User: The target is the Colicin E3-like ribonuclease domain-containing protein from Photorhabdus, and the binder is an antibody Fv.
Target sequence: MAAQVISSNGMIKDNRLTKLNNRDVYKGKDGYLYALDTQHGRFEQVHPKTGKHQGEVDMGMRPIDNSIDKSGSHDLKVK
Starting antibody, HC and LC: VH: EVQLQQSGPELVRPGASMKISCKASGYTFTDYYMNWVKQSHGKNLEWIGLIFPAFDVASYNQKFKGKATLTVDKSSSTAYMELLSLTSEDSAVYYCARTDLFFTDEDSFQYWGQGTTLTVSS VL: QAVVTQESALTTSPGETVTLTCRSSTGAVDDDYIVNWVQEKPDHLFTGLIGGTSTRLPGVPARFSGSLIGDKAALTITGAQTEDEAIYFCALFYSRTWVFGGGTKLTVL

In silico complex, binder last:
């Protein structure tokens, strides 16, 4: 399911960011970073320059409304 | 050179819908976001939303959900915005504007269309 | 939705340095934001000046610079010229959303 979404949307695993964050981090063609939410089968969408969580996307890459976690717990290190 | 050419001015009746086009040239259409911006007469700019053509996926300002629909035609390098259920408050000048991909180190409003004036009158 | 606030109007003279500011209701404008500056000249002529908070776009005169000062984003014009008379908007990217400021009308006399 998630592996098919990664493949069909041309997401590329970023090895540096994966190591930096101790979880799989992907670069999307749209410029965002993505990490899998294994509990809910969604992708956390993260801004590549700020590392700030922007919300979640579904398996069709559509933004999910009201999914932003401003607490910082879903942010990624990008430096 | 990068150009964004918008469709001409429109005069429409309340309750109608209408679609504005934005023809892009001078760059690879699928590599950049296309944004739409409303300028109300005598008022500030409002960001309506953006679309990433390669995915054909739009993201909207919450205020404009249900009002605006963003689409693209990749084969003609043209972005579209459809406005629904028009009222006099929708009378404004509307712009398309390109922003860079996040990976290019800039999220900027580099290039703007010339604007499309929409007048909604009875 | 966030409110982005700019000075409504500023007046300067040719050769002077002027700084326009951009403040967000959501908090300090810091490294967690992406800031753009655009110029509007008469008859709805929009031109990008600054992207990525501080990067001058191609063709933009060196007198324009973008920065963060205190809790605000700033556009500084060092040695203002009469052709710089325009309306200047900042735009902040925050939580999937671009939010424009109200615009600053700069008069150069």
């Amino acid at each position: 399911m998630a592996a098919q979404v990664i493949s069909s949307n041309g997401m590329i695993k970023d090895n540096r960011l994966t190591k930096l964050n101790n979880r799989d981090v992907y670069k999307g063609k749209d410029g965002y970073l993505y990490a899998l939410d294994t509990q809910h089968g969604r992708f956390e969408q993260v801004h590549p320059k700020t590392g700030k969580h922007q919300g979640e996307v579904d398996m069709g890459m559509r933004p999910i409304d009201n999914s932003i976690d401003k607490s910082g717990s879903h942010d990624l290190k990008v430096k | 050179e990068v150009q964004l050419q918008q469709s001409g001015p429109e005069l429409v009746r309340p309750g109608a819908s209408m679609k504005i086009s934005c023809k892009a040239s001078g760059y690879t259409f699928t590599d950049y976001y296309m944004n739409w911006v409303k300028q109300s007469h005598g008022k500030n700019l409002e960001w309506i939303g953006l679309i990433f053509p390669a995915f054909d996926v739009a993201s909207y300002n919450q205020k404009f959900k249900g009002k605006a629909t963003l689409t693209v035609d990749k084969s003609s390098s043209t972005a579209y915005m459809e406005l629904l259920s028009l009222t006099s408050e929708d009378s404004a000048v509307y712009y398309c504007a390109r922003t860079d991909l996040f990976f290019t180190d800039e999220d900027s409003f580099q290039y703007w269309g010339q604007g499309t004036t929409l007048t909604v009158s009875s | 939705q966030a409110v982005v606030t700019q000075e409504s109007a500023l007046t300067t003279s040719p050769g002077e340095t002027v700084t326009l500011t951009c403040r967000s209701s959501t908090g300090a404008v810091d490294d967690d934001y992406i800031v753009n500056w655009v110029q509007e000249k008469p008859d709805h002529l929009f031109t990008g000046l600054i992207g990525g908070t501080s990067t001058r776009l191609p063709g933009v005169p060196a007198r324009f610079s973008g920065s963060l000062i205190g809790d605000k984003a700033a556009l500084t014009i060092t040695g203002a010229q009469t052709e710089d008379e325009a309306i200047y908007f900042c735009a902040l990217f925050y939580s999937r959303t671009w939010v424009f400021g109200g615009g600053t009308k700069l008069t150069v006399l």
Where on the target does this antibody sit?

Model: On a surface made mostly of strands and loops. I tag binder residues HC or LC, counting straight along each chain; the others belong to the target. In the starting model, HC Y33, F52 and F55 cover K29 and D30, with F55 reaching M61. HC V57 lies on M61 and R62, and HC K65 pairs with the acid D65. HC F102 and F103 press into the area around G31, Y32, H47 and P48. On the other chain, LC D32 forms a salt bridge with K52, LC I34 and F93 rest on H47, and LC R96 hydrogen-bonds with Q45, Q54, E56 and I64. Structures and binding effects alike are computed here, not measured, so whether any of these antibodies really binds is unknown.

User: Then the starting design is the reference. Trial 1 combines HC Y33→S in CDR-H1, HC D105→P in CDR-H3, and LC F93→L and S95→D in CDR-L3. Any binding penalty?

Model: Yes, a large one is predicted, so the reference stays. The model finds no binding pose it can trust for this variant. Before the change, Y33 packed on D30 and hydrogen-bonded to its backbone, while F93 packed on H47; D105 and S95 made only light contacts. Serine is probably too small to replace tyrosine's surface, but four mutations moved together and none can be blamed alone.

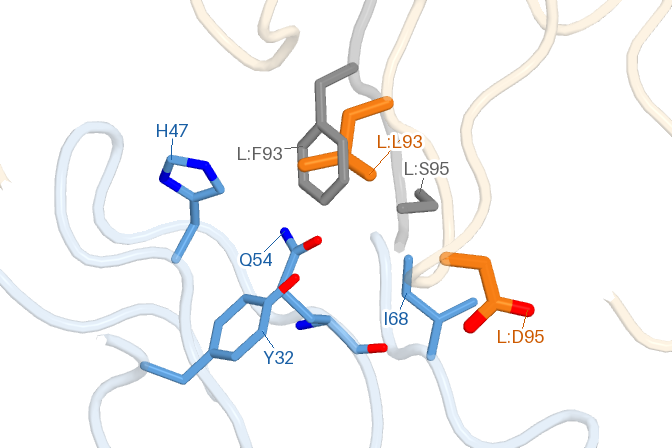
Trial 1, LC S95→D and F93→L, with old side chains gray, new ones orange and the target's Y32, H47, Q54 and I68 blue. Here and below, any dashes link polar atoms that lie close in one sampled model; the text counts only contacts that most of the models share.

User: Trial 2 has HC F103→Q and D107→Q in CDR-H3, LC I34→S in CDR-L1 and LC R96→M in CDR-L3. Would ordering it give me a better binder than the reference?

Model: No, a far worse one by prediction, and the reference is unchanged. Again no reliable pose emerges. In the reference, F103 packs on K27, G31 and P48, I34 on H47 and K49, and D107 sits lightly near H47 and K49. R96 has the most to lose: its side chain bonds to Q45 and to the backbone of Q54, E56 and I64. Methionine has no charge and can't replace those hydrogen bonds, a likely contributor, though the trial doesn't isolate it.

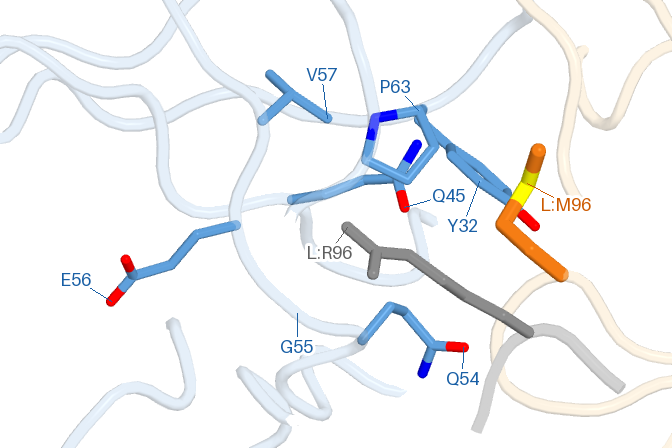
Trial 2, LC R96→M, beside the target's Q45, Q54, G55, E56 and P63.

User: Trial 3 is a single mutation in CDR-L3, LC F93→H. Where does it land relative to the reference?

Model: Above it, according to the prediction, so H93 is carried forward. Phenylalanine packed on H47; histidine only grazes Y32. Elsewhere, HC D107 gains a salt bridge with K49, while LC R96 loses its backbone hydrogen bond to Q54. Fewer direct contacts with a better result suggests that a more polar ring suits this spot, but that is an inference.

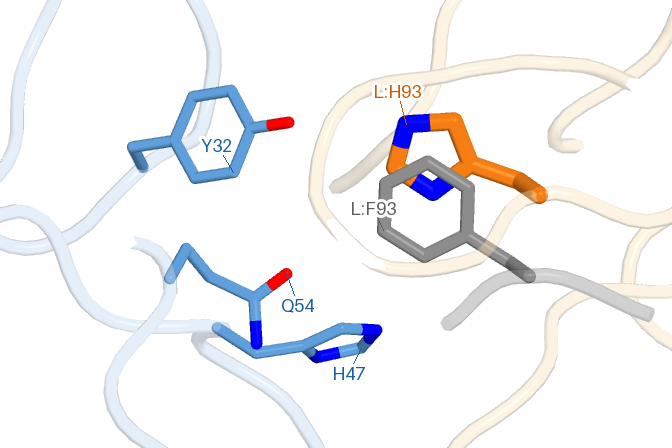
Trial 3, LC F93→H, near the target's Y32, H47 and Q54.

User: Trial 4 lengthens an acid in CDR-L1, LC D31→E. Is that an upgrade over the reference?

Model: No, it's a predicted sideways move, and the reference keeps D31. Both acids lightly touch T50 and carry the same charge, which probably explains the small effect. The HC D107 salt bridge with K49 disappears in this model, as does the packing of HC F102 on G31, yet the predicted binding hardly shifts.

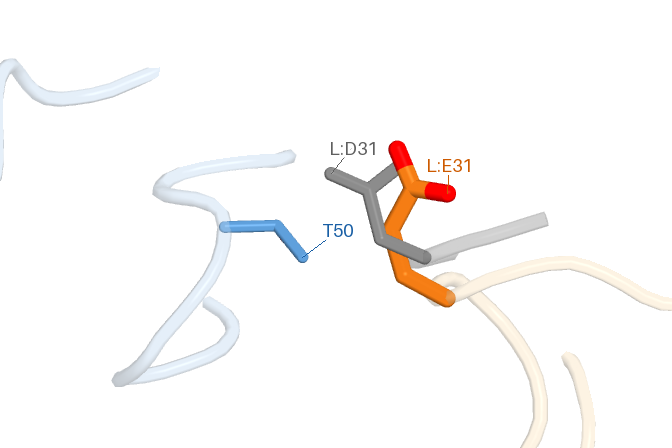
Trial 4, LC D31→E, with the target's T50.

User: Trial 5 is HC F52→L, in CDR-H2. Any binding penalty?

Model: Yes, a plain one is predicted, and F52 stays. Phenylalanine packs on K29 and D30, whereas leucine only brushes K29. Neighboring contacts thin out too: HC F55 leaves M61, V57 leaves R62 and F102 leaves G31. Leucine is greasy but lacks the broad, flat ring, so the loss of aromatic surface is a reasonable explanation.

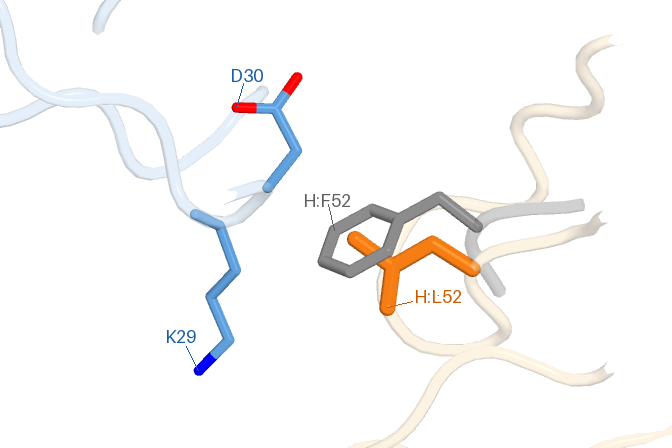
Trial 5, HC F52→L, over the target's K29 and D30.

User: Trial 6 has HC F55→Y in CDR-H2, HC F103→Y in CDR-H3, LC D31→E in CDR-L1 and LC T55→N in CDR-L2. Would ordering it give me a better binder?

Model: Yes, a better binder is predicted, and all four mutations join the reference. Y55 keeps the packing on N9, K29, D30 and M61, and its added hydroxyl allows hydrogen bonds to the backbone of N9 and K29. That is a plausible source of gain, but not a proven one. Y103 loses its steady contact with G31, E31 still only skims T50, and position 55 of the light chain touches nothing on the target before or after. LC S95 and R96 also gain backbone hydrogen bonds to Q54. D31→E was neutral alone; the other three aren't separated.

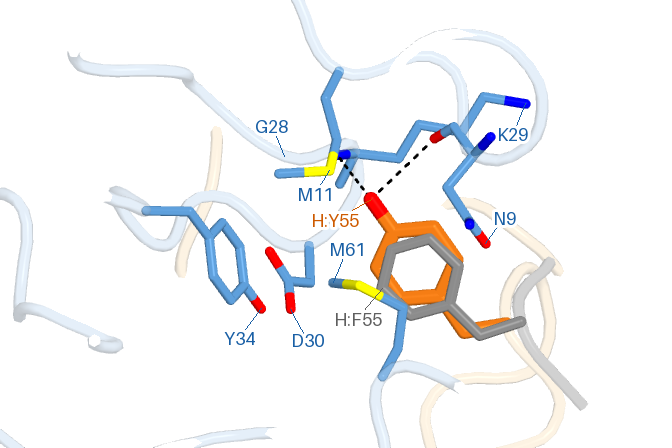
Trial 6, HC F55→Y, among the target's N9, K29, D30 and M61.

User: Trial 7 changes two heavy-chain aromatics, Y33→N in CDR-H1 and F52→D in CDR-H2. Where does that variant land?

Model: Far below the reference in the prediction, so both aromatics stay. The model can't settle on a credible pose. Y33 had packed on D30 and Y32 and bonded to the D30 backbone, while F52 covered K29 and D30. Both replacements are small and polar, so lost aromatic surface is the likely problem, with the blame shared between them.

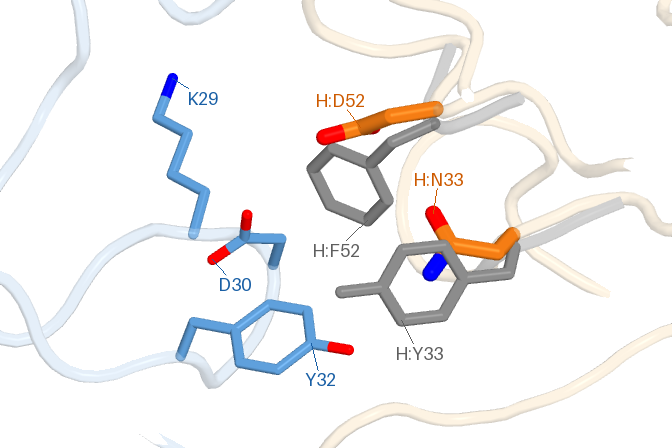
Trial 7, HC F52→D and Y33→N laid onto the earlier design's pose, near the target's K29, D30 and Y32.

User: Trial 8 has HC F52→E in CDR-H2, HC F102→T in CDR-H3, and LC S95→G and R96→K in CDR-L3. Is it an upgrade?

Model: No, it's a steep predicted downgrade, and nothing is adopted. No dependable pose survives. The reference has F52 on K29 and D30, F102 on G31, a backbone hydrogen bond from S95 to Q54, and R96's wide network around Q45, Q54, E56 and I64. Lysine keeps the positive charge but has fewer groups for hydrogen bonding than arginine, which may matter here. The separate contributions remain unknown.

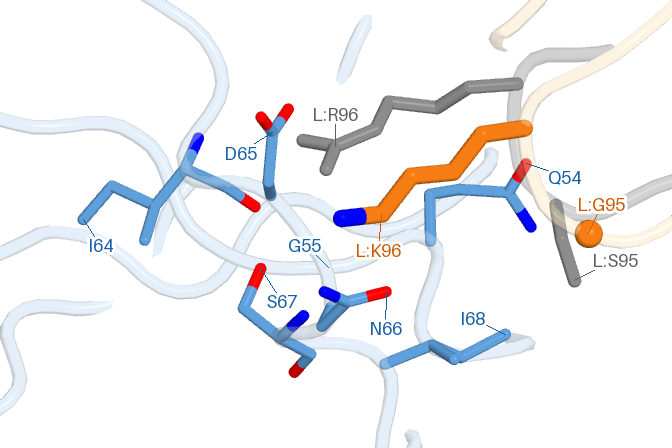
Trial 8, LC R96→K and S95→G laid onto the earlier design's pose, near the target's Q54, G55, I64 and I68.

User: Trial 9 pairs HC Y55→R in CDR-H2 with HC D107→A in CDR-H3. Any binding penalty?

Model: Yes, a large predicted penalty, and the reference holds. The variant has no trustworthy pose. Y55 packed on N9, K29, D30 and M61 and bonded to the backbone of N9 and K29; D107 was only near H47. Arginine gives up the aromatic ring and brings a positive charge close to K29, a likely mismatch, although D107→A could contribute.

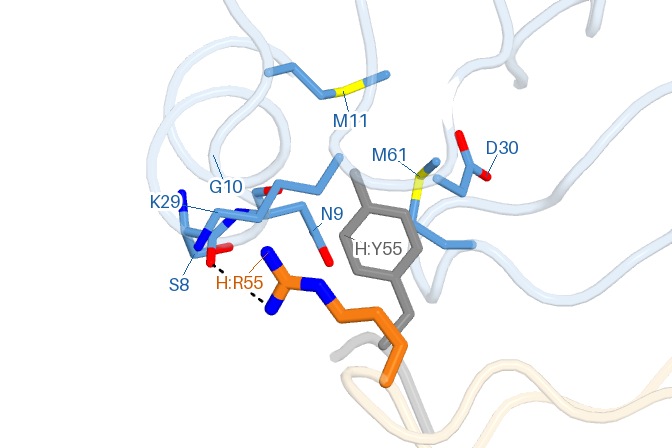
Trial 9, HC Y55→R, near the target's N9, K29, D30 and M61.

User: Trial 10 returns to CDR-L3 with LC H93→M. Would ordering it give me a better binder?

Model: No, a worse binder is predicted, so H93 stays. Histidine only lightly touches Y32, H47 and Q54, while methionine packs properly on H47. More packing doesn't help in this case. The likely reason is that methionine gives up histidine's polar ring in a partly polar setting.

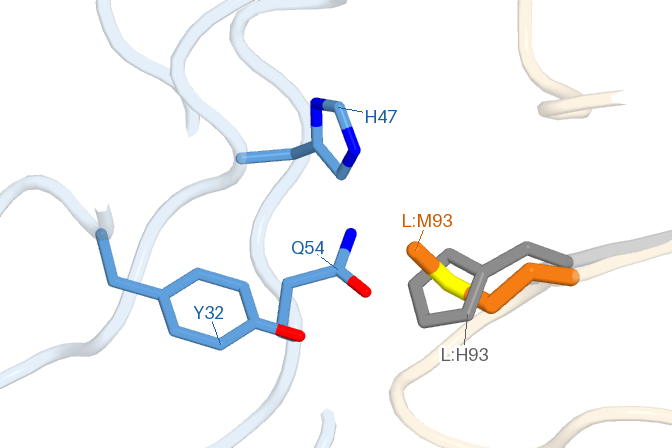
Trial 10, LC H93→M, near the target's Y32, H47 and Q54.

User: Trial 11 trims a side chain in CDR-H2, HC V57→A. Where does it land?

Model: On par with the reference, as predicted, so V57 is kept for now. Valine packs on M61 and R62; alanine keeps M61 but loses R62. LC I34 also drops its packing on H47. The small change in size probably explains why so little happens.

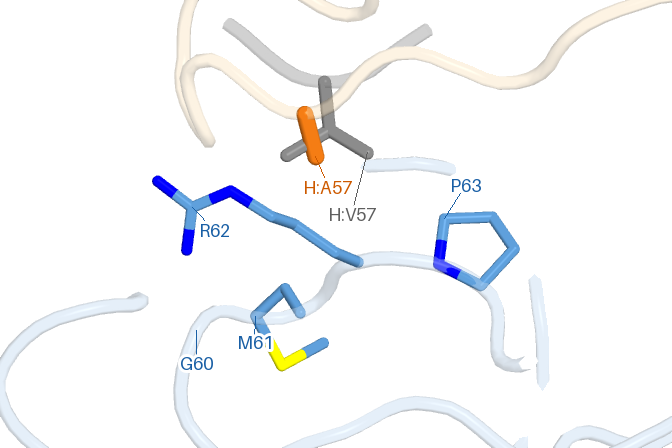
Trial 11, HC V57→A, beside the target's M61 and R62.

User: Trial 12 repeats HC V57→A and adds LC L57→V in CDR-L2. Is the pair an upgrade?

Model: Yes, the prediction makes it an upgrade, and both mutations are carried forward. A57 now packs on R62 rather than M61. LC position 57 has no steady target contact with either residue, and several contacts vanish: LC I34 on H47, and the backbone hydrogen bonds from LC S95 and R96 to Q54. As V57→A was neutral alone, the gain depends on adding L57→V, but the contacts don't show why.

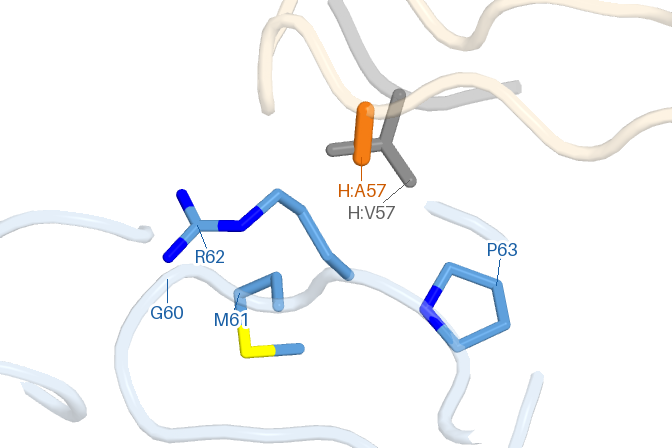
Trial 12, HC V57→A in the paired variant, beside the target's M61 and R62.

User: Trial 13 puts leucine at two positions, HC Y33→L in CDR-H1 and LC S95→L in CDR-L3. Any binding penalty?

Model: None; it's a predicted bonus, and both leucines enter the reference. L33 loses the packing on D30 that Y33 had, while L95 turns light contact with Q54 and I68 into real packing. HC A57 regains M61, S59 reaches P63 and K65 now packs on D65, but F102 leaves G31, H47 and P48. Leucine against the greasy I68 is a sensible explanation, though the two mutations aren't separated.

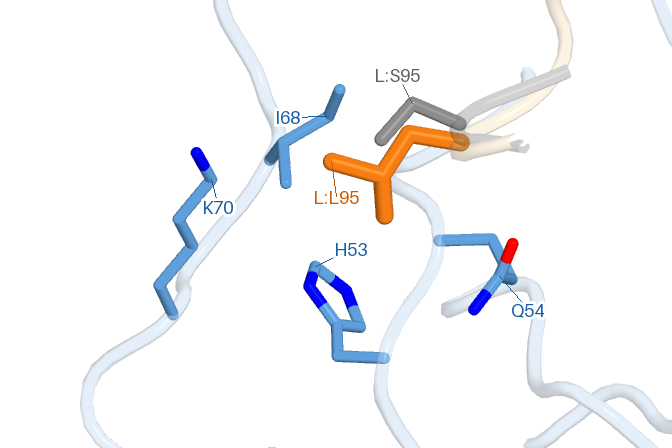
Trial 13, LC S95→L, near the target's Q54 and I68.

User: Trial 14 has HC Y55→N in CDR-H2 and HC Y103→R in CDR-H3. Would ordering it give me a better binder?

Model: No, a much worse one is predicted, and both tyrosines remain. The model again offers no convincing pose. Y55 was packing on N9, K29, D30 and M61 with a hydrogen bond to the K29 backbone, and Y103 was packing on Y32, H47 and P48. Losing two aromatic rings at once is the likely trouble; which matters more is unclear.

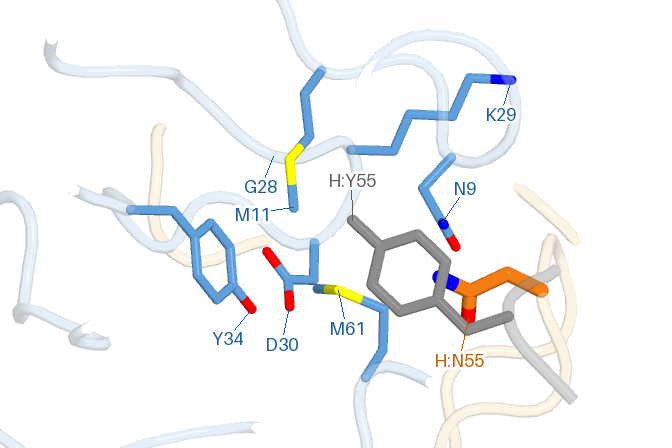
Trial 14, HC Y55→N, among the target's N9, K29, D30 and M61.

User: Trial 15 removes just a methyl group in CDR-H3, HC T104→S. Where does it land?

Model: Far below the reference, by prediction, so T104 stays. The contacts don't readily explain such a large drop. T104 has no steady target contact, whereas S104 gains a backbone hydrogen bond to K49. HC Y55, LC I34 and LC L95 also pick up contacts, with N9, H47 and K70. Against that, HC A57 loses M61 and R62, and S59 loses P63.

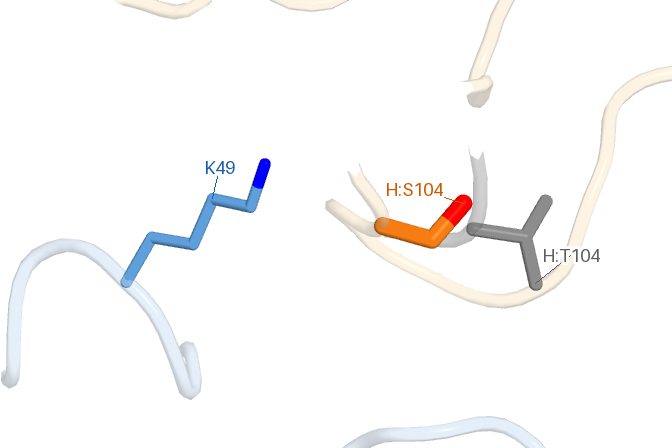
Trial 15, HC T104→S, near the target's K49.

User: Trial 16 is HC Q110→K, late in CDR-H3. Is it an upgrade?

Model: No, it's a predicted downgrade, and Q110 stays. Neither residue steadily touches the target, and the only listed change is HC F102 gaining contact with D30. The contacts leave this result unexplained.

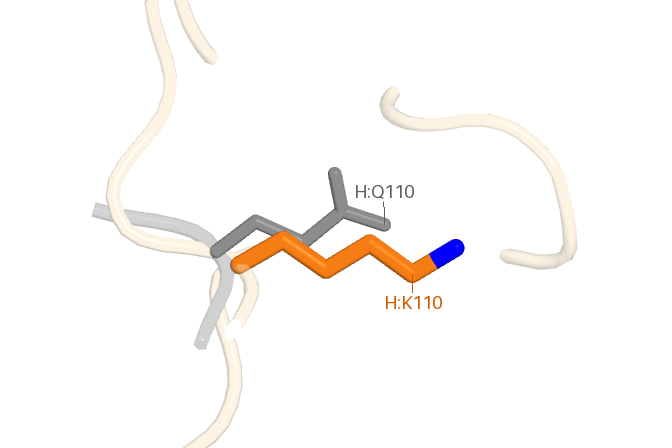
Trial 16, HC Q110→K, with no target residue close enough to be drawn.

User: Trial 17 combines HC L101→Q in CDR-H3 with LC D32→N in CDR-L1. Any binding penalty?

Model: Yes, a large one is predicted, and neither mutation is kept. Q101 still packs on D30 and even gains a hydrogen bond to the K29 backbone. D32, however, had a salt bridge with K52 and a hydrogen bond to T50; N32 only grazes both. Asparagine has no negative charge to offer K52, a likely part of the loss, but the pair isn't separated.

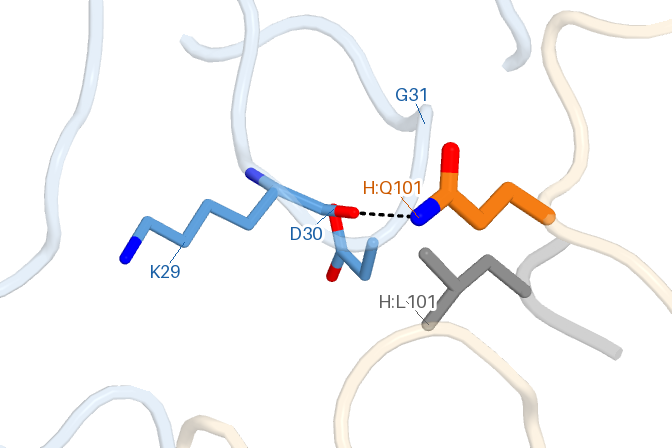
Trial 17, HC L101→Q, near the target's K29, D30 and G31.

User: So which design finishes as the overall best?

Model: The reference set in trial 13. It is predicted to bind far better than the starting design, with a confidently modelled interface. It carries HC Y33→L, F55→Y, V57→A and F103→Y, plus LC D31→E, T55→N, L57→V, F93→H and S95→L.
Final antibody, HC and LC: VH: EVQLQQSGPELVRPGASMKISCKASGYTFTDYLMNWVKQSHGKNLEWIGLIFPAYDAASYNQKFKGKATLTVDKSSSTAYMELLSLTSEDSAVYYCARTDLFYTDEDSFQYWGQGTTLTVSS VL: QAVVTQESALTTSPGETVTLTCRSSTGAVDEDYIVNWVQEKPDHLFTGLIGGTSNRVPGVPARFSGSLIGDKAALTITGAQTEDEAIYFCALHYLRTWVFGGGTKLTVL

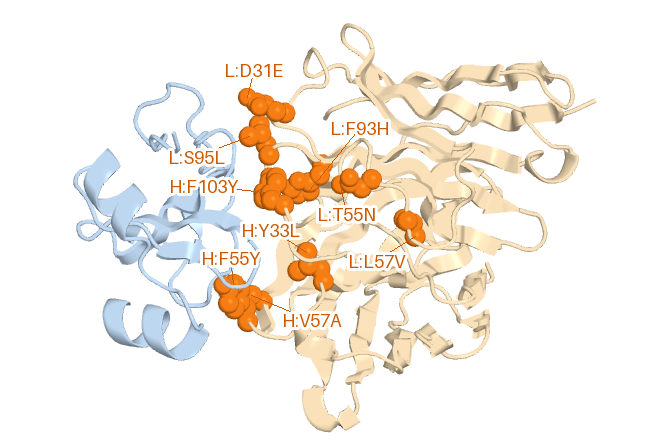
The whole final complex, target pale blue and binder pale orange, with side chains that differ from the start as orange spheres.

User: What does this target want from a binder?

Model: The predictions favor aromatic rings over K29 and D30. At HC 52, phenylalanine beats leucine in a direct comparison, and the sets with an acid there fail. At HC 55, tyrosine belongs to a winning set, while arginine and asparagine appear only in failing ones. HC 103 likewise favors tyrosine over glutamine or arginine, with the same doubt about combined mutations.

On the light chain, keep R96 for its hydrogen bonds around Q54; methionine and lysine both sit in failing sets. Keep an acid at LC 32 facing K52, though its loss was tested only alongside L101→Q. LC 93 favors histidine over phenylalanine or methionine, so extra greasy packing on H47 isn't a goal in itself. LC 95 seems to favor leucine near I68, whereas aspartate and glycine occur in failing sets.

HC 33 accepts leucine within a winning pair, but serine and asparagine come with large losses. HC 57 tolerates alanine. Avoid treating residues without target contact as free to change: HC T104→S and Q110→K are both predicted to hurt, for reasons the contacts don't reveal.